# Nanobody swaps against a DUF4440 domain-containing protein

Target, a DUF4440 domain-containing protein from Euryarchaeota: MTLPGTPGPLATVLLAHEKARARAWKEKNTRALDVLLAPDFVEINALGRFSKKEVLKTLLPSLTLHEFIISDPRMVVASPDAAVLIYQCIEDITLKGQRIFGTFHVAAHYAKRENKWVLLVWQITPVSC

Starting nanobody: QVQLVESGGGLVQAGGSLRLSCAASGYTFSSYTMGWYRQAPGKERELVAGITSGDGKAYYADSVKGRFTISRDNAKNTVYLQMNSLKPEDTAVYYCAANDYLRGFISYWGQGTQVTVSS

The site is mostly strand, taking in target residues within 67–71 and 88–104, bordered by loop residues such as Ala46, Asp72 and Cys129. Numbering runs sequentially along each chain, without an antibody scheme. All structures and binding outcomes here come from computation, not experiment. Each variant is compared with the incumbent, the best design so far; the starting nanobody has no reliably predicted pose.

## I106T + S107T

This CDR3 pair brings a large predicted gain and becomes the incumbent. Binder Thr107 hydrogen-bonds to the backbone of target Arg99 and packs against target Phe101, while binder Thr106 makes no consistent contact. Threonine's hydroxyl and methyl plausibly suit a spot where exposed backbone adjoins an aromatic ring, but neither swap is tested alone.

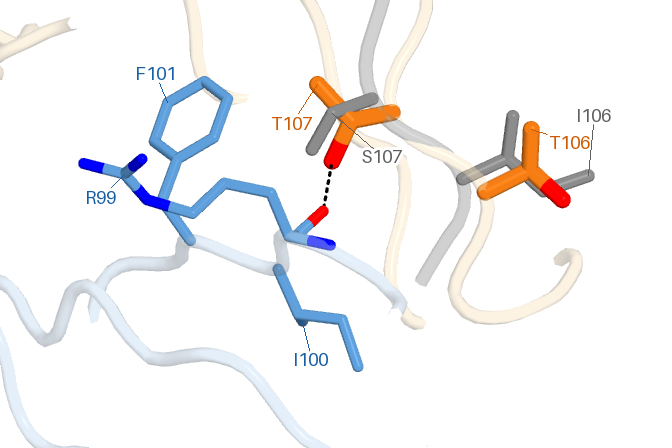
I106T + S107T near target Arg99, Ile100 and Phe101, with old side chains gray, new ones orange and target residues blue. Each close-up shows one of several predicted models, with close polar atoms joined by dashes; the text counts only contacts that most of the models share.

## S30N

The calculation is indifferent to this CDR1 swap, and the incumbent stays. Serine and asparagine both only graze target Cys129, suggesting a peripheral position.

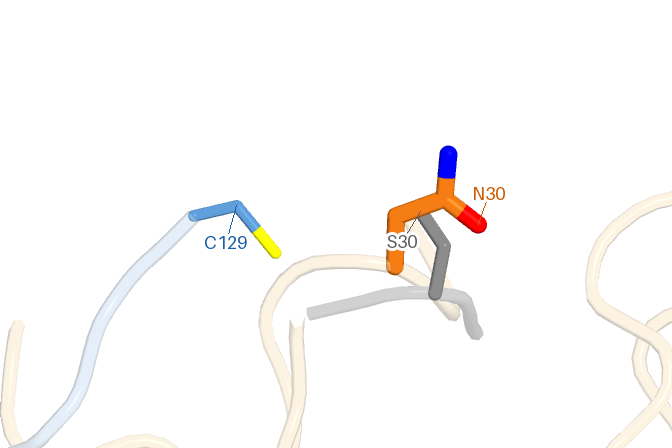
S30N beside target Cys129.

## S31N + A97P

The pair is disfavored by the calculation and dropped. In CDR1, residue 31 trades a faint touch on target Cys129 for one on Ser128. In CDR3, Pro97 loses the packing that Ala97 has on target Phe101.

Other contacts shift: binder Tyr37 leaves target Phe101, binder Leu47 moves from target Ile90 to Phe101, and binder Thr52 leaves target Thr103. Binder Asn99 and Tyr101 pick up target Ile100 and Gly102, respectively. Proline may distort the base of CDR3, though the swaps cannot be separated.

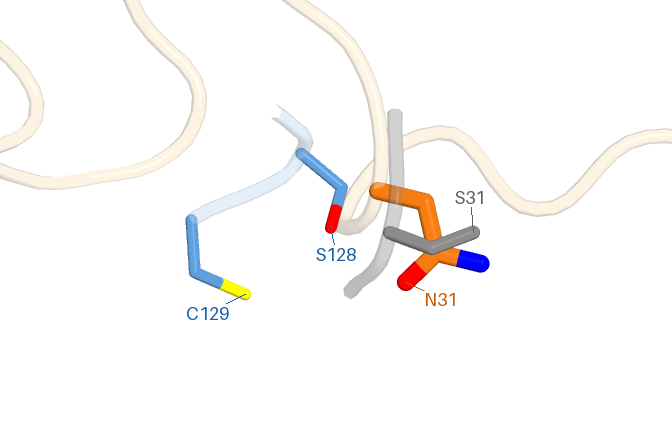
S31N, one of the two swaps, near target Ser128 and Cys129.

## Y101G

The predicted effect is strongly negative, so the swap is discarded. Binder Tyr101, in CDR3, packs on target Ala46 and Pro126; with glycine, the nanobody has no dependable pose. Removing the side chain probably costs both packing and loop stiffness.

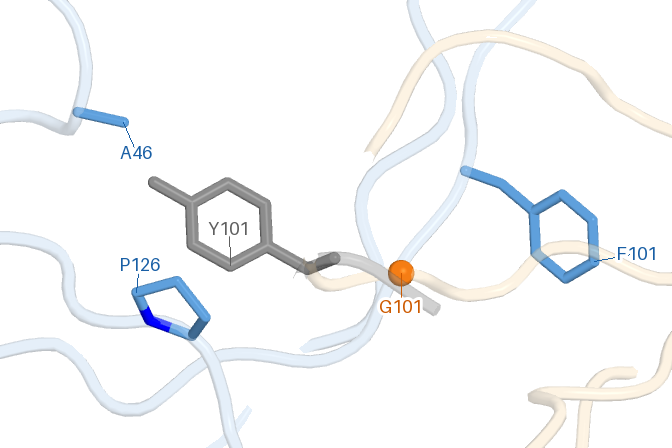
Y101G with target Ala46, Phe101 and Pro126.

## Y101K

Lysine at the same position gives neither a predicted gain nor a loss, and tyrosine stays. Binder Lys101 packs on target Ser128 instead of Ala46 and Pro126. The ring therefore seems dispensable when another sizeable side chain can reach the surface.

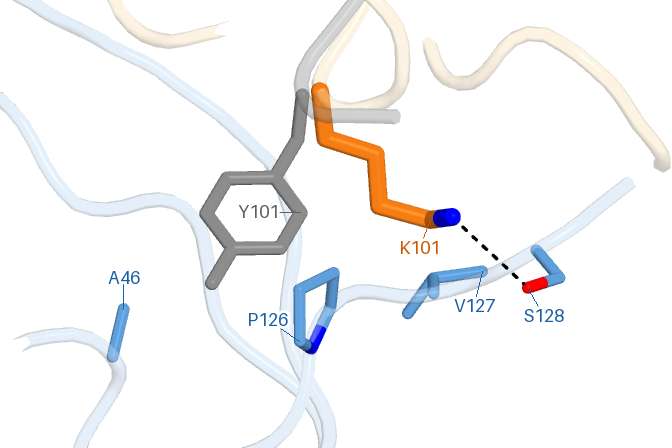
Y101K among target Ala46, Pro126, Val127 and Ser128.

## L102P

This CDR3 swap is favored by the calculation and carried forward. Binder Leu102 rests on target Ser128, whereas Pro102 packs on target Pro126. Proline offers a compact nonpolar ring and may steady the loop. The gain comes even though binder Thr33 loses its hydrogen bond to target Thr103, and binder Tyr59 its bonds to target Ser71 and the Cys89 backbone.

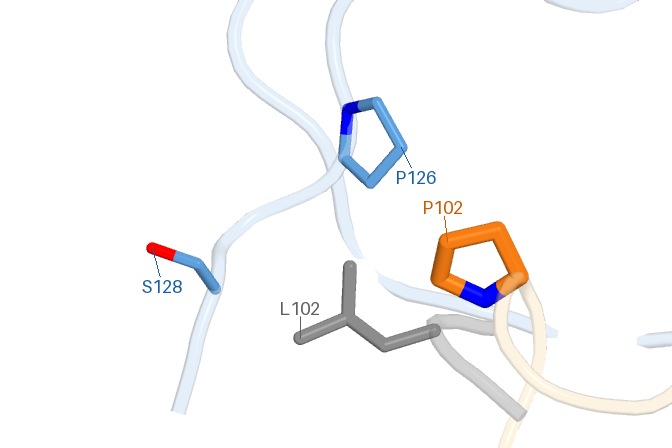
L102P with target Pro126 and Ser128.

## T52S

Trimming a methyl group from CDR2 yields a predicted gain, and Ser52 joins the incumbent. Both threonine and serine pack on target Thr103, so the contacts do not explain the improvement.

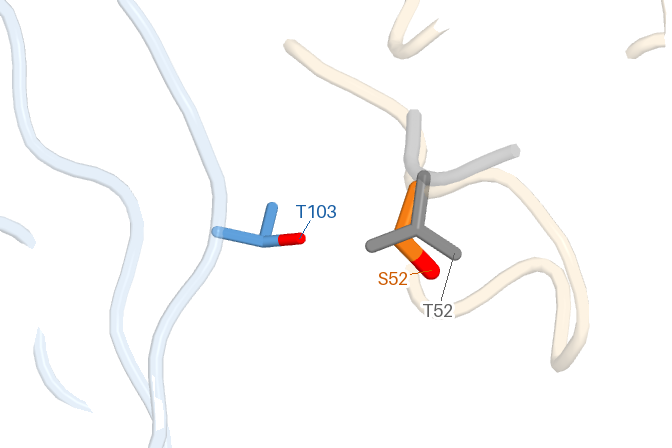
T52S against target Thr103.

## Y59F

The predicted effect is neutral, and the incumbent keeps tyrosine. Binder Tyr59, in CDR2, lies across target Ile69, Ser71, Cys89, Ile90 and Thr103. Phenylalanine covers the same patch and adds target Gln88, which suggests that the shared ring does the work.

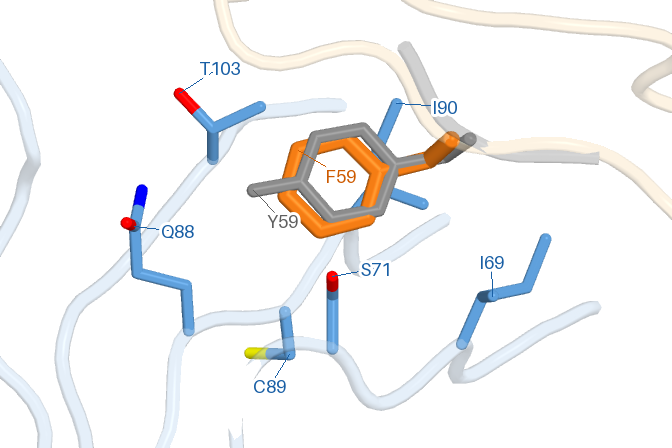
Y59F over target Ile69, Ser71, Gln88, Cys89, Ile90 and Thr103.

## Y101L

Leucine comes out level in the calculation and is not adopted. In this incumbent, binder Tyr101 packs on target Phe104. Leu101 keeps that contact and adds target Ile100, while binder Tyr59 regains its hydrogen bond to target Ser71. An aliphatic chain apparently serves these nonpolar neighbors as well as a ring does.

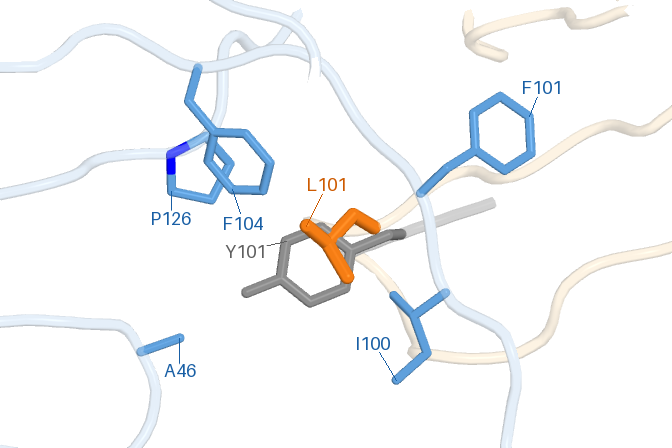
Y101L near target Ala46, Ile100, Phe101, Phe104 and Pro126.

## G35S + G50D + F105Y

A large predicted loss rules out this combination, which has no reliable pose. In the incumbent, binder Gly35 (CDR1) and Gly50 (CDR2) just brush target Phe101 and Ile90, respectively, and binder Phe105 (CDR3) packs on target Ile100. All three swaps add polar bulk near hydrophobic residues. Crowding or a buried aspartate could be responsible, but no single swap can be blamed.

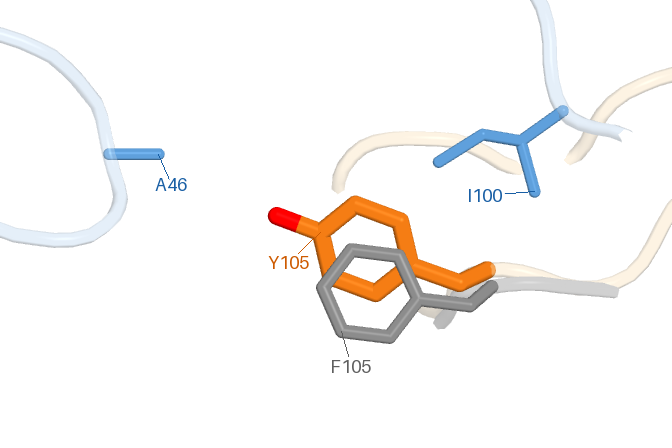
F105Y near target Ala46 and Ile100, with the variant laid onto the earlier design's pose.

## Y101R + T107V

The calculation strongly disfavors this CDR3 pair, and the incumbent stands. Binder residue 101 moves from target Phe104 to Pro126. Binder Val107 packs on target Ile100 and Phe101 but lacks threonine's hydrogen bond to the target Arg99 backbone. Binder Tyr37 also loses its packing on Arg99, while binder Asn99 gains a hydrogen bond to the target Phe101 backbone.

Since lysine is tolerated at 101 in an earlier incumbent, the missing hydroxyl at 107 is a reasonable suspect, although arginine is never tested alone.

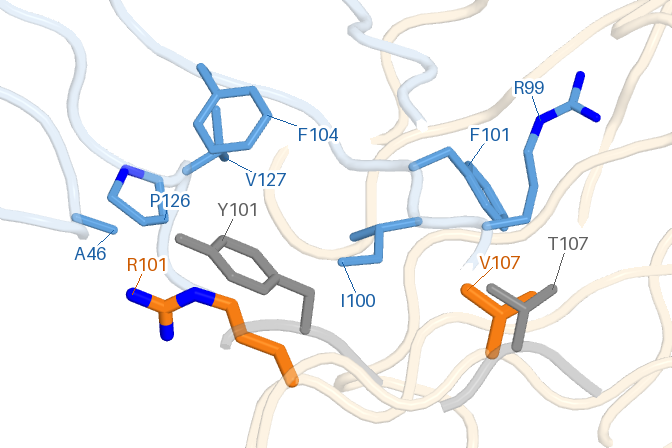
Y101R + T107V with target Ala46, Arg99, Ile100, Phe101, Phe104, Pro126 and Val127.

## N99F

This CDR3 swap causes a large predicted loss and is rejected. Binder Asn99 packs on target Phe101, but with phenylalanine no trustworthy pose emerges. Two aromatic rings can pair well; here there may be no room for the second, or the loop may need asparagine to hold its shape.

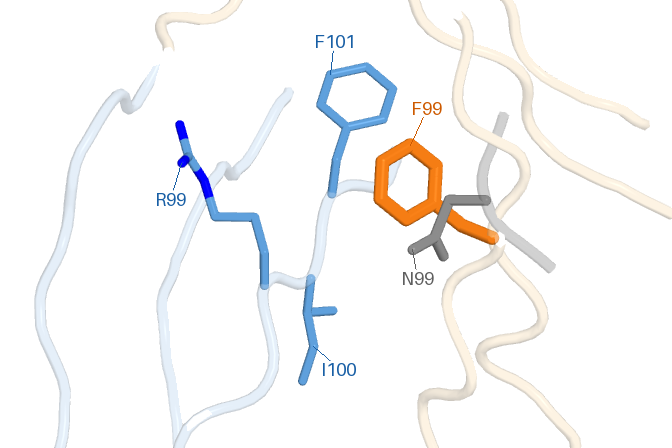
N99F beside target Arg99, Ile100 and Phe101.

## S53P + G104M + F105N

The predicted effect is positive, and all three swaps enter the incumbent. In CDR2, a faint touch between binder Ser53 and target Cys129 gives way to Pro53 packing on target Val127, a good nonpolar match. In CDR3, residue 104 has no lasting contact before or after. Binder Asn105 only skims target Gln98 and Ile100, giving up phenylalanine's packing on Ile100.

Binder Thr33 now packs on and hydrogen-bonds to target Thr103, and binder Tyr59 bonds to target Ser71. The gain may reflect better overall seating, and belongs to the set as a whole.

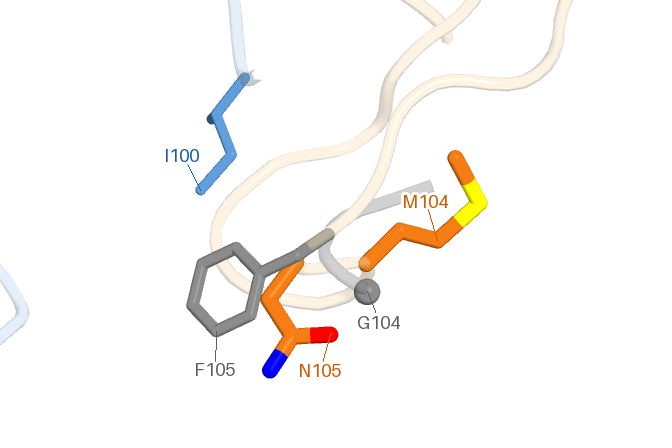
G104M + F105N, two of the three swaps, near target Ile100.

## S30D

Adding a negative charge to CDR1 leaves the prediction essentially unchanged, so serine remains. Binder Asp30 makes the same marginal contact with target Cys129 as serine and asparagine do, again pointing to the rim of the interface.

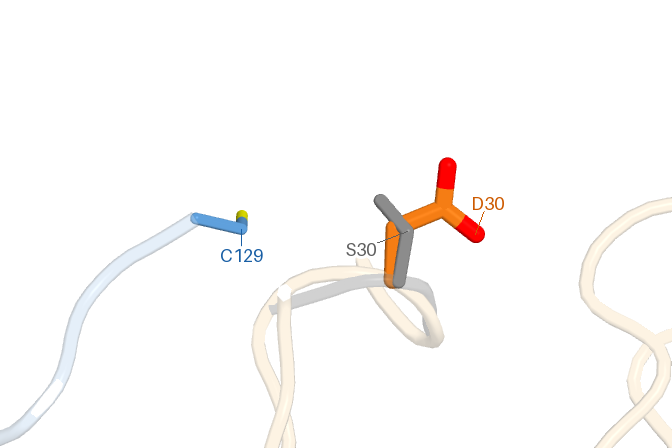
S30D beside target Cys129.

## Y59F, revisited

On the current incumbent, this swap again shows no predicted gain or loss and is not kept. This time binder Tyr59 has hydrogen bonds to lose, to target Ser71 and the Cys89 backbone. Phe59 forfeits both but preserves the packing and adds target Gln88. Binder Lys57 gains a hydrogen bond to target Ser71, perhaps compensating.

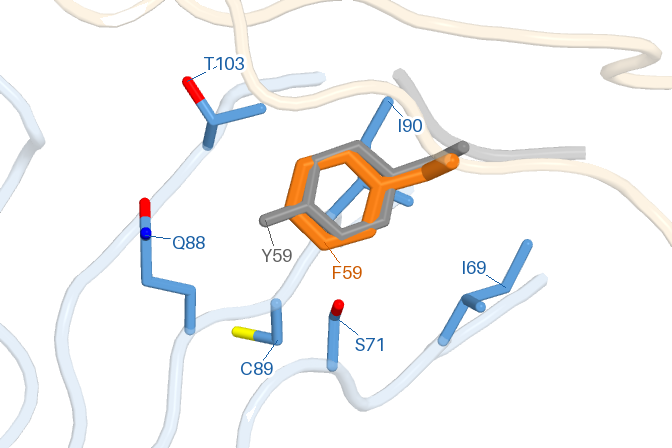
Y59F over target Ile69, Ser71, Gln88, Cys89, Ile90 and Thr103.

## G50R + K57R + A98S

These swaps are heavily disfavored by the calculation and are not retained. No credible pose remains. In the incumbent's CDR2, Gly50 lightly touches target Ile90 and Lys57 forms a salt bridge with target Asp72; in CDR3, Ala98 grazes target Phe101. K57R preserves the charge and A98S adds little bulk, so arginine crowding position 50 is a plausible cause. Both variants that replace Gly50 lose their pose, but each carries other swaps.

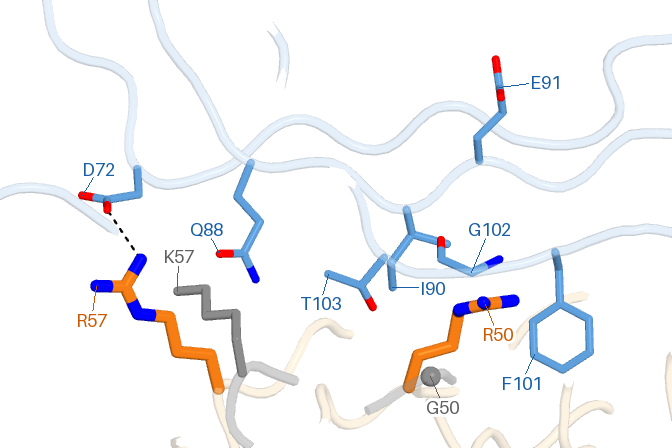
G50R + K57R near target Asp72, Gln88, Ile90, Glu91, Phe101, Gly102 and Thr103.

## The final design

The best design carries T52S + S53P + L102P + G104M + F105N + I106T + S107T. It shows a large predicted gain over the start and has a confidently modelled interface.

Final nanobody: QVQLVESGGGLVQAGGSLRLSCAASGYTFSSYTMGWYRQAPGKERELVAGISPGDGKAYYADSVKGRFTISRDNAKNTVYLQMNSLKPEDTAVYYCAANDYPRMNTTYWGQGTQVTVSS

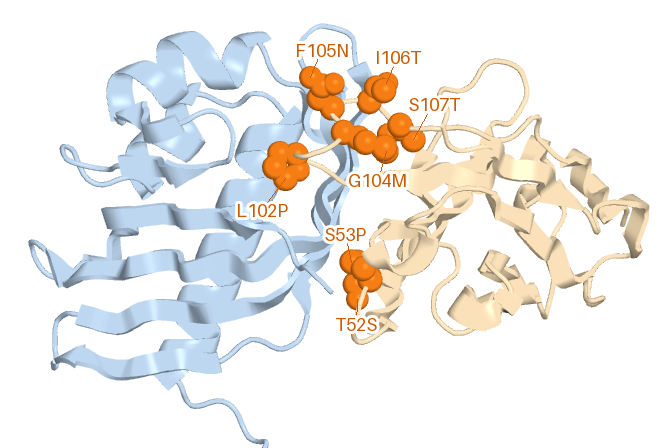
The final complex, with the target pale blue, the binder pale orange and side chains that differ from the start as orange spheres.

## What this target wants from a binder

The predictions favor a binder that surrounds target Phe101, here with Thr33, Tyr37, Ala97, Asn99 and Thr107, and engages the neighboring strand backbone. Binder Thr107 and framework Arg45 hydrogen-bond to target Arg99, while binder Thr106 now bonds to target Gln98. The framework contributes further: Trp109 packs on target Arg99, Tyr37 bonds to target Asp92, and Leu47 covers target Glu67, Ile90 and Asp92.

Elsewhere, the modelled interface suits an aromatic ring at binder 59, hydroxyl optional, a positive charge at 57 facing target Asp72, and serine at 52 against target Thr103. Proline is favored at binder 102, against target Ala46 and Pro126, and appears at 53, against target Val127, as part of a favored set. Binder 101 accepts tyrosine, leucine or lysine, and changes at 30 make little predicted difference.

The clearest swaps to avoid are glycine at binder 101 and phenylalanine at 99. Replacing Gly50, introducing Pro97 or removing the Thr107 hydroxyl also looks risky, though that evidence comes only from combined swaps.